# Reshaping a nanobody interface against PhnB

The target was PhnB, a putative glyoxalase superfamily protein from Alphaproteobacteria: MGTEIIPYLFYRDVPAALDWLRRVFGFQEESRHPTSGGGMHASMLLDGQRIMMGQGSDAWRMVAPSDETKATAGIFVYVPDVRAHHARAEAAGAEISQPLADHGYGLTYTVWDLDQHPWYFTQASD

The starting binder was a nanobody of 125 residues: QVQLVETGGGLVQAGGSLRLSCAASGRTLSQYYVAWFRQAPGTEREFVALINYAGDPYYADSVKGRFVISRDNDKNMAYLQMNSLKSEDTAIYYCGAQRGVSSNEYGRADKYSYWGQGTQVTVSS

The predicted pose of the binder on its target:
């Protein structure tokens, strides 16, 4: 097995985030597992690409974004059809932070998820 | 930031009803979980009810079947309908909000970032 880099995101309510990510961004649930502290660890796939998520821990300073802390990282995603992806997210009522626009390297929009993680969805230029 | 204001408290006889309102401003409640907690003198804030962003309600055992939580995102409001009130329900009631709370943490007041000033409910016997 080769090296793989997998984003691990912290959500305040992991089961709700799984439903949101499936409905709004089109991720499919791969697994979910309760943790000993009453939280949950989970993974999801989008076109075979994996993300992971968990509830996090204040004690370990692993938390979802907030008005105070802001977000310190974002997720950049190449998708084959960003217009369709954008339409899906918009129809689901997602908070679009930057509208769909061409930035020379590809057509891109940005959007906040359920806990205000920033996401960039881009269709690369041909 | 979201600001919350509770209204609808007052004096009511046992067996009576009250409806509390939680009005939000500054941001919409549409992606927030809203909870009601209550606090009697000399006690910690006690979880009463929560409604998630999708409208699913959850209740403390002590109020289940008597209280109904609801939300109206178009009006930026949440409500607590309190029926069959008992003297034990006497407390200051607070609405709190957060973008998400895990189900095993609904009863933890420290998981909610935004709070109203509270409204007094007094149930006379």

Numbering runs sequentially along each chain, without an antibody scheme, and residues belong to the nanobody unless assigned to the target. All structures and binding effects were predicted from modelled interfaces, and none was measured.

The site consisted largely of loops rich in acidic residues. Of the nanobody's binding loops, CDR1 met target Asp13 and Asp67, CDR2 rested against target Ala16 and Leu114, and CDR3 reached target Arg12, Gly37, Gln55, Asp58 and Gln116. Each trial applied several substitutions to the best design so far, called the template, and was compared with it.

## CDR1 and CDR2

Trial 1 put alanine in place of Arg27, which formed a salt bridge with target Asp67, and tryptophan in place of Tyr53, which lay against target Ala16 and Leu114. The call for this pair was that predicted binding went down. The variant could not be placed reliably, so the lost charge and the bulkier ring were only possible causes.

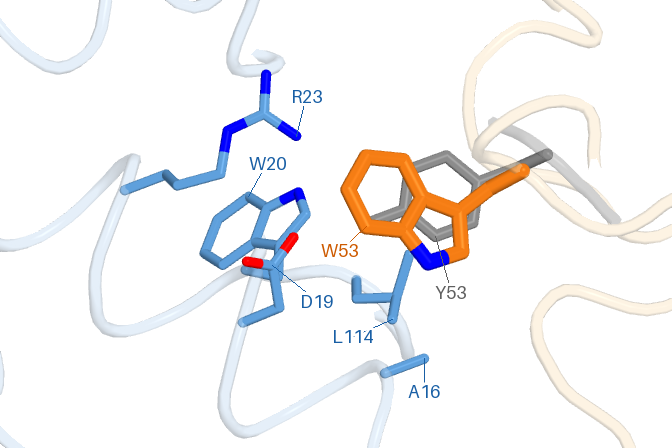
Tryptophan in place of Tyr53 near target Ala16, Trp20 and Leu114, with the old side chain gray, the new one orange and target residues blue. Each close-up shows one of several predicted models, with close polar atoms joined by dashes; a bond that most other predictions lack is treated as absent in the text.

Trial 2 put phenylalanine in place of Gln31, which grazed target Gly93, Glu95, Asp113 and Leu114, and arginine in place of Tyr53, beside target Ala16 and Leu114. Per the model, affinity probably rose sharply, and this became the template. Phe31 leaned on target Glu95, while Arg53 hydrogen-bonded to the backbone of target Leu114. A ring offers a broad contact surface and arginine readily donates to backbone oxygens, so either could have helped.

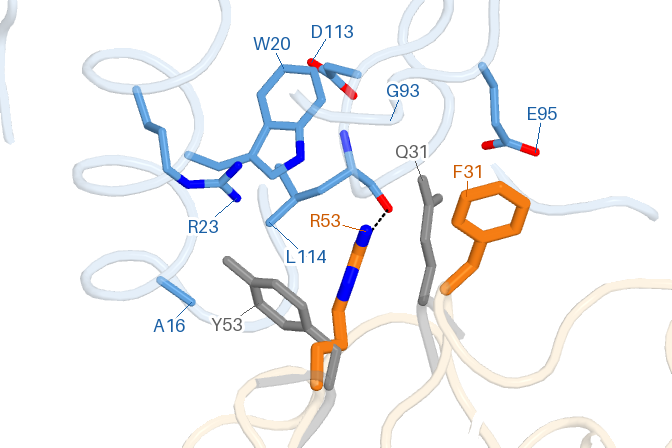
Arginine in place of Tyr53 and phenylalanine in place of Gln31, near target Glu95 and Leu114.

## Polar contacts of CDR1 and CDR3

Trial 3 put asparagine in place of Phe31, glutamate in place of Gln98 and asparagine in place of Ser102. Phe31 touched target Glu95, Gln98 hydrogen-bonded to target Arg12, and Ser102 bonded to target Gln55 and, backbone to backbone, target Arg12. Grafting these onto the template greatly loosened its predicted grip. No dependable structure emerged, but offering target Arg12 an opposite charge was evidently not enough.

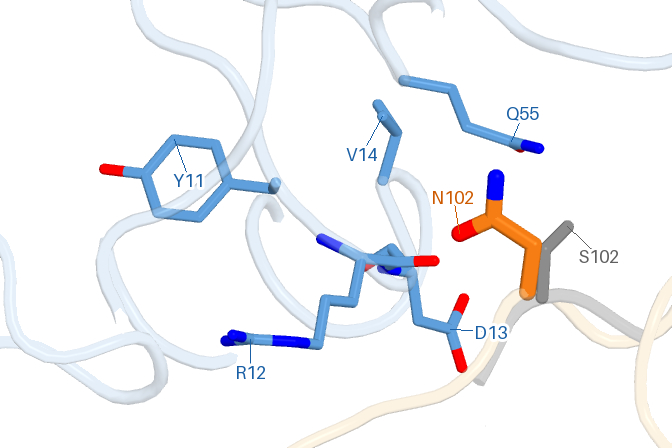
Asparagine in place of Ser102, overlaid on the template's pose near target Arg12 and Gln55.

Trial 4 tested lysine in place of Arg27 and proline in place of Lys111, altering the salt-bridge partners of target Asp67 and Asp58, respectively. The prediction came back with binding far down. The geometry was uncertain, though lysine's shorter reach or proline's stiff backbone and lack of charge may have mattered.

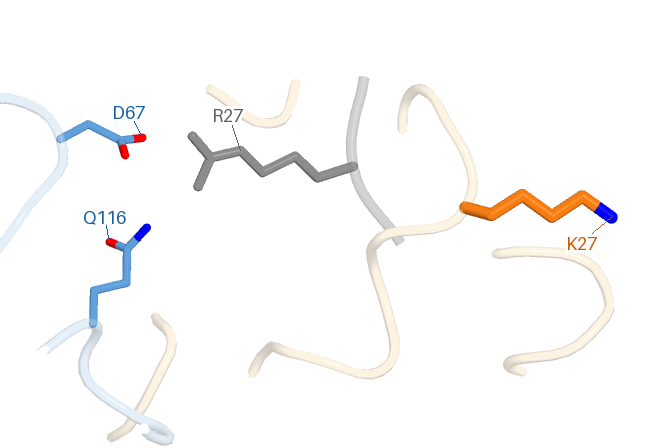
Lysine in place of Arg27, overlaid on the template's pose near target Asp67 and Gln116.

Trial 5 combined glutamine in place of Arg27, the partner of target Asp67, with tyrosine in place of Gln98, the partner of target Arg12. According to the model, affinity probably fell steeply. Without a trustworthy arrangement, crowding by the tyrosine and loss of the salt bridge remained guesses.

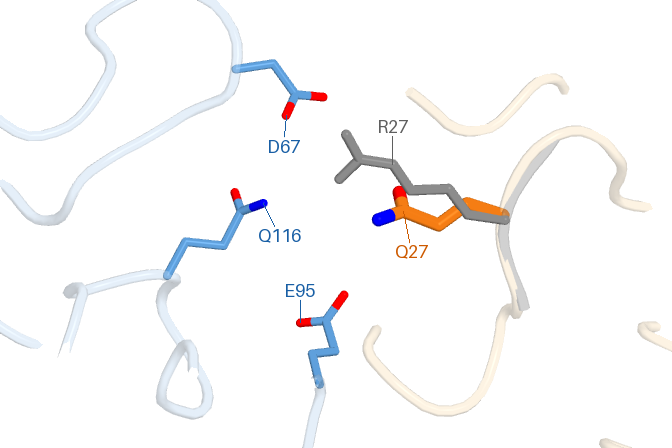
Glutamine in place of Arg27, overlaid on the template's pose near target Asp67 and Glu95.

Trial 6 put lysine in place of Tyr33, which touched and hydrogen-bonded to target Asp13, and glutamine in place of Gly100, which brushed target Arg12 and Asp115. Adding these left the template's modelled hold much weaker. The complex was poorly defined; perhaps lysine could not reproduce tyrosine's bond, or glutamine needed too much room.

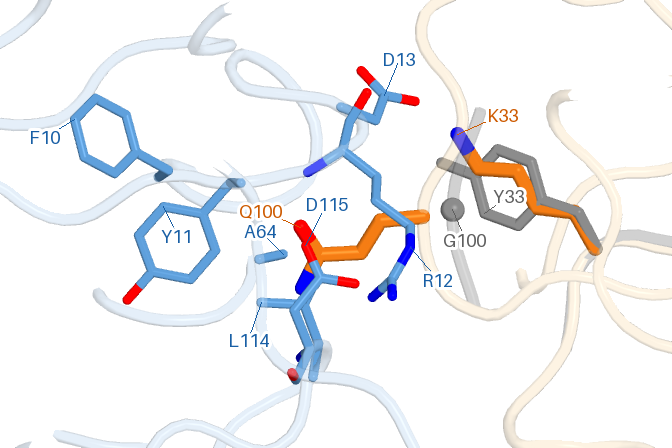
Glutamine in place of Gly100 and lysine in place of Tyr33, overlaid on the template's pose near target Arg12, Asp13 and Asp115.

## The middle of CDR3

Trial 7 put serine in place of Gly100, alanine in place of Ser102 and phenylalanine in place of Asn104. Gly100 skimmed target Arg12 and Asp115, Ser102 bonded to target Arg12 and Gln55, and Asn104 made only glancing contact with target Gly37, Gly38 and Gln55. The computed verdict was that binding went up, and all three substitutions entered the template.

Ser100 hydrogen-bonded to target Asp115. Ala102 gave up the bond to target Gln55 but kept the backbone bond to target Arg12, and Phe104 lay across target Gly38, Gly39 and Gln55. Glycines leave the backbone exposed, which plausibly suited a flat ring, although the three substitutions shared the credit.

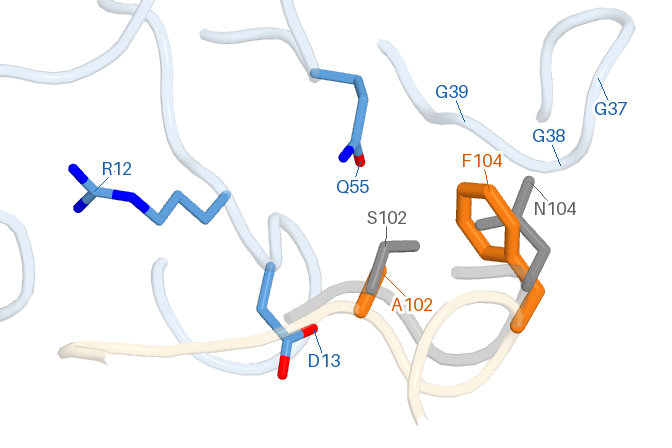
Phenylalanine in place of Asn104 and alanine in place of Ser102, near target Arg12, Gly38, Gly39 and Gln55.

Trial 8 tried leucine in place of Ala102, bonded to the backbone of target Arg12, and proline in place of Phe104, on the target's glycine patch. The model indicated that affinity probably dropped a long way. It found no convincing placement. Leucine may have crowded the closely paired backbones, and proline may have bent the loop.

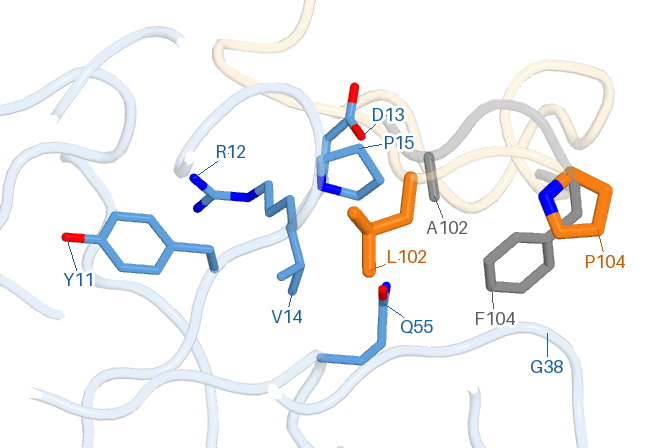
Leucine in place of Ala102 and proline in place of Phe104, overlaid on the template's pose near target Arg12, Gly38 and Gln55.

Trial 9 put histidine in place of Tyr32, which had no lasting target contact, and alanine in place of Phe104, which covered target Gly38, Gly39 and Gln55. Grafting them on weakened the predicted grip severely. Neither new residue engaged the target consistently, and Ala102 lost its backbone bond to target Arg12. This suggested that the ring also steadied its loop, though an indirect effect from position 32 was possible.

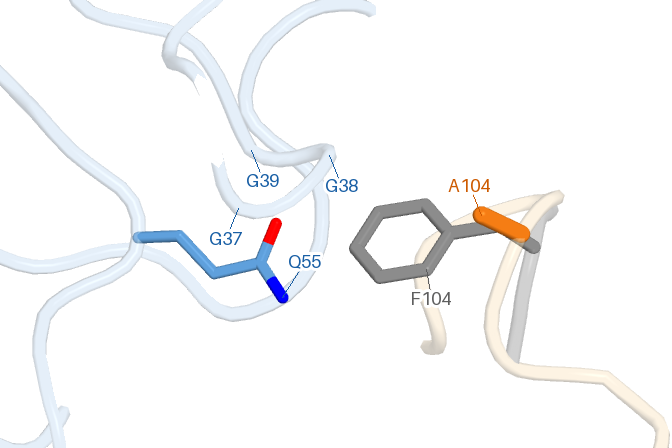
Alanine in place of Phe104, near target Gly37, Gly38, Gly39 and Gln55.

Trial 10 paired histidine in place of Gln98, which rested on target Arg12, with tryptophan in place of Phe104, over the target's glycines. The call was a large fall in expected binding. The contacts were too uncertain to explain it, but keeping an aromatic at position 104 did not suffice.

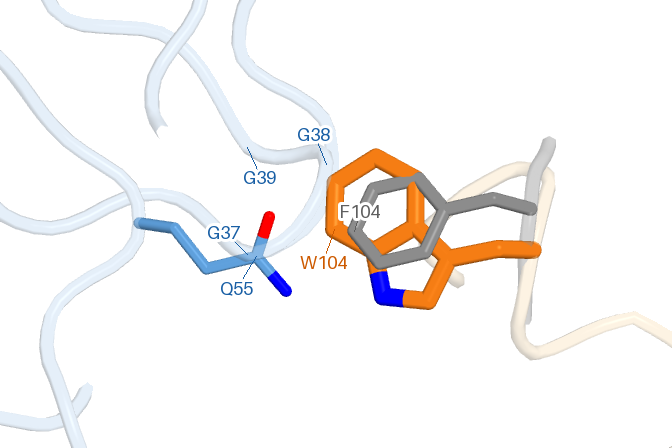
Tryptophan in place of Phe104, near target Gly38, Gly39 and Gln55.

Trial 11 put serine in place of Arg99, which formed a salt bridge with target Glu95 and touched target Gln116, and threonine in place of Ser100, bonded to target Asp115. Per the model, the pair probably lowered affinity greatly. No clear binding mode appeared. Losing a positive charge among acids could have hurt, as could threonine's extra methyl group.

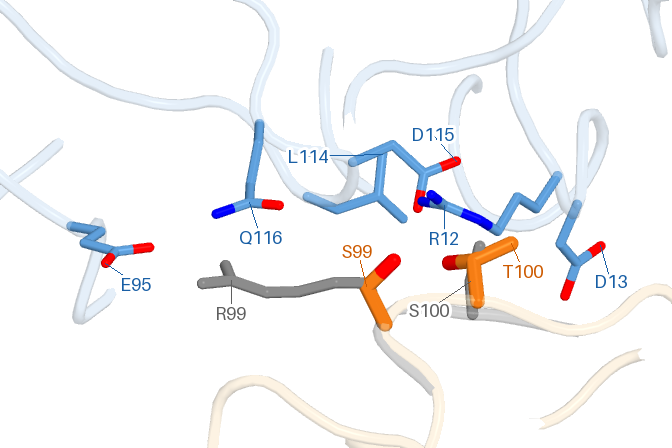
Serine in place of Arg99 and threonine in place of Ser100, overlaid on the template's pose near target Glu95, Asp115 and Gln116.

## CDR3 together with the other loops

Trial 12 tested glutamine in place of Arg27, by then bridging target Asp67 and Glu95, and tyrosine in place of Ala102, beside target Arg12. Building these into the template slackened its computed hold considerably. The variant's position was unresolved, but the result was consistent with limited space at position 102.

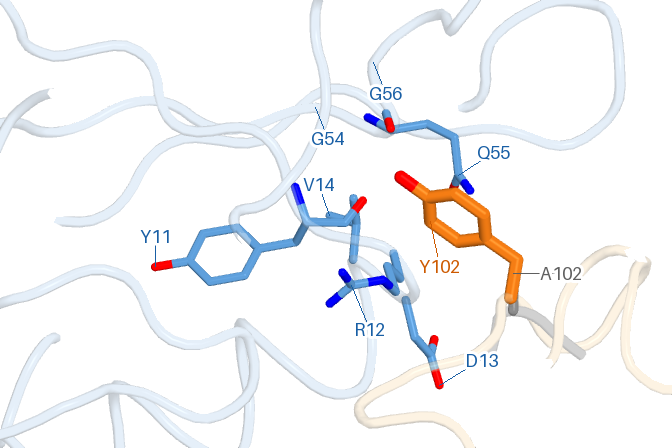
Tyrosine in place of Ala102, overlaid on the template's pose near target Arg12, Asp13 and Gln55.

Trial 13 put aspartate in place of Tyr33, histidine in place of Phe104 and threonine in place of Glu105. Tyr33 hydrogen-bonded to target Asp13, Phe104 covered the target's glycines, and Glu105 hydrogen-bonded to target Gln55. The forecast was that binding went far down. No reliable complex showed why, though repulsion between Asp33 and target Asp13 was one candidate.

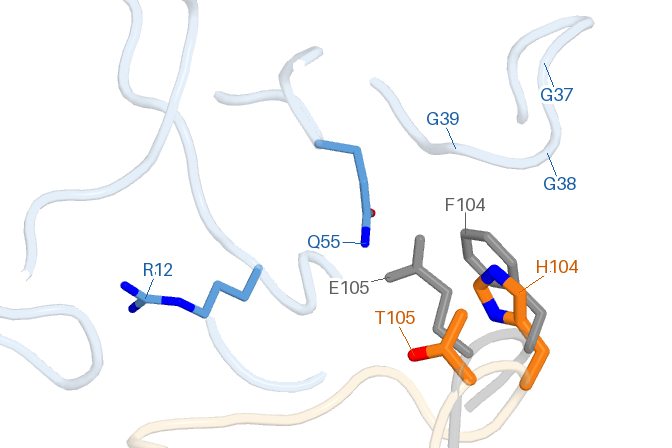
Histidine in place of Phe104 and threonine in place of Glu105, near target Arg12, Gly38 and Gln55.

Trial 14 put leucine in place of Phe31, against target Glu95, and asparagine in place of Phe104, against target Gly38, Gly39 and Gln55. By the model's estimate, affinity probably declined sharply. Leu31 still met target Glu95, whereas Asn104 only skimmed its patch. Lost contact at position 104 seemed the likelier cause, although leucine may have contributed.

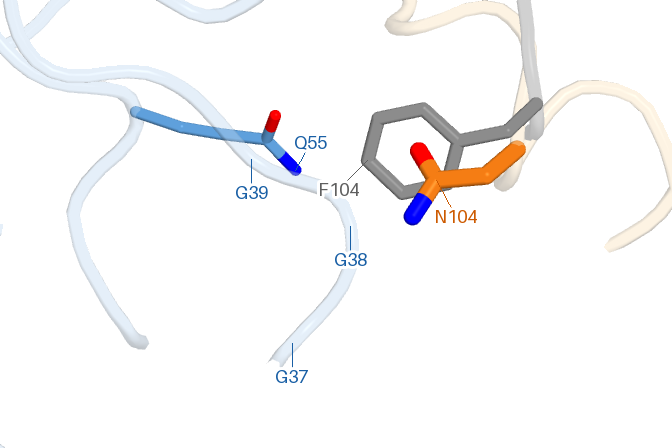
Asparagine in place of Phe104, near target Gly37, Gly38, Gly39 and Gln55.

Trial 15 combined valine in place of Arg53, which touched target Leu114 and bonded to its backbone, with tyrosine in place of Ala102, the backbone partner of target Arg12. Grafting both on left the predicted grip far looser. The fit could not be established, but valine's side chain cannot hydrogen-bond, and tyrosine may again have been too large.

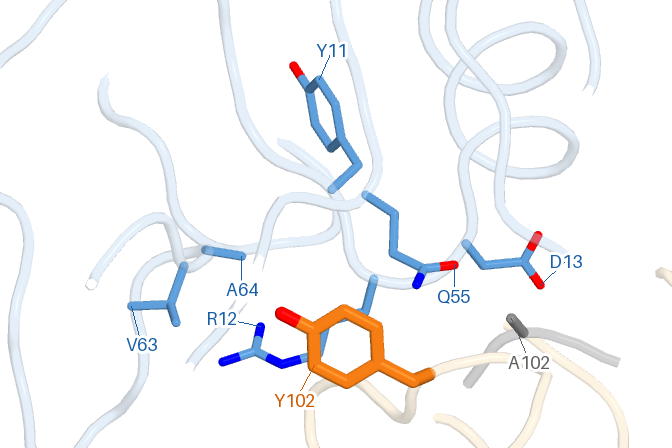
Tyrosine in place of Ala102, near target Tyr11, Arg12, Asp13 and Gln55.

## Around target Glu95 and Leu114

Trial 16 put histidine in place of Arg27, which formed salt bridges with target Asp67 and Glu95, and arginine in place of Ser30, which had no regular partner. The call was that predicted binding rose, and this became the template. His27 hydrogen-bonded to target Glu95, and Arg30 to the backbone of target Gly93. The salt bridges were therefore dispensable here, perhaps because the long Arg30 supplied a new anchor while keeping a positive charge in CDR1.

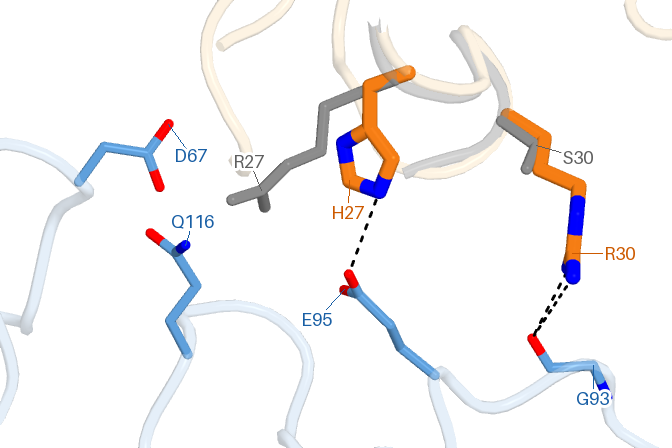
Histidine in place of Arg27 and arginine in place of Ser30, near target Asp67, Gly93 and Glu95.

Trial 17 tried isoleucine in place of Arg53 and aspartate in place of Ala102, the backbone partners of target Leu114 and Arg12, respectively. Per the model, affinity probably fell heavily. No arrangement was credible enough to inspect. Isoleucine could not supply arginine's bond, and aspartate may have been cramped or repelled by target Asp13.

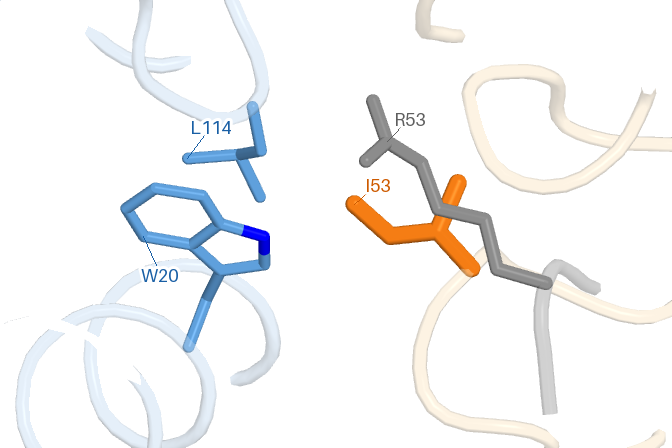
Isoleucine in place of Arg53, near target Trp20 and Leu114.

Trial 18 put arginine in place of His27, tyrosine in place of Arg53 and arginine in place of Ala54. His27 bonded to target Glu95 and Arg53 to target Leu114, while Ala54 had no persistent contact. Adding all three left the expected grip about unchanged, so the template was kept.

Arg27 regained its salt bridge with target Asp67. Tyr53 lay against target Trp20 and Leu114 and hydrogen-bonded to target Arg23. Arg54 formed a salt bridge with target Asp19 but also pressed against the like-charged target Arg23. Elsewhere, Arg99 gained bonds to the backbone of target Asp113 and Leu114, Ser100 met target Leu114, and Gln1 lost touch with target Asp67. The gains may simply have balanced the losses and the repulsion.

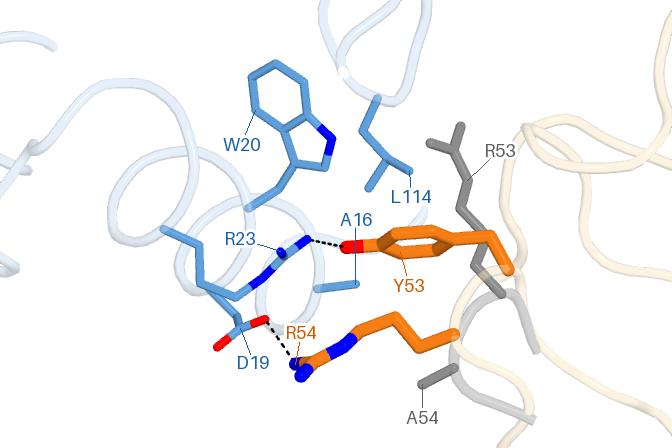
Tyrosine in place of Arg53 and arginine in place of Ala54, near target Asp19, Trp20, Arg23 and Leu114.

## The whole interface

The best design came from trial 16 and carried His27, Arg30, Phe31, Arg53, Ser100, Ala102 and Phe104. It was predicted to bind far better than the starting nanobody, with moderate confidence in its interface.

Its sequence was: QVQLVETGGGLVQAGGSLRLSCAASGHTLRFYYVAWFRQAPGTEREFVALINRAGDPYYADSVKGRFVISRDNDKNMAYLQMNSLKSEDTAIYYCGAQRSVASFEYGRADKYSYWGQGTQVTVSS

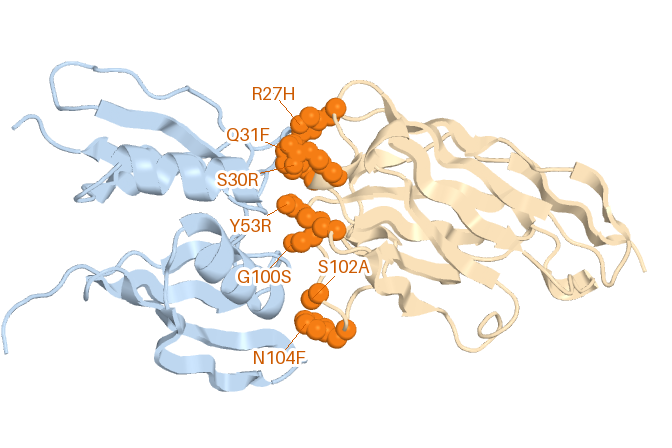
The final complex, with the target pale blue, the binder pale orange and side chains that differ from the start as orange spheres.

Because no substitution was tested alone, this target's preferences had to be inferred from combinations. In CDR3, the predictions favored phenylalanine at 104 over the target's glycines, a small residue at 102 where the backbone paired with target Arg12, and serine at 100 facing target Asp115. Every template also kept Gln98, Arg99 and Glu105, which ended up against target Arg12, Glu95 and Gln55, respectively, and Tyr114, bonded to target Asp67.

In CDR1 and CDR2, they favored histidine at 27 and phenylalanine at 31 beside target Glu95, tyrosine at 33 bonding to target Asp13, and arginines at 30 and 53 reaching the target's backbone. Tyrosine at 53 did about as well when accompanied by Arg27 and Arg54.

The predictions disfavored combinations that enlarged position 102, went beyond serine's size at 100, replaced Phe104 or Tyr33, put a branched hydrophobic residue at 53, or introduced proline into CDR3.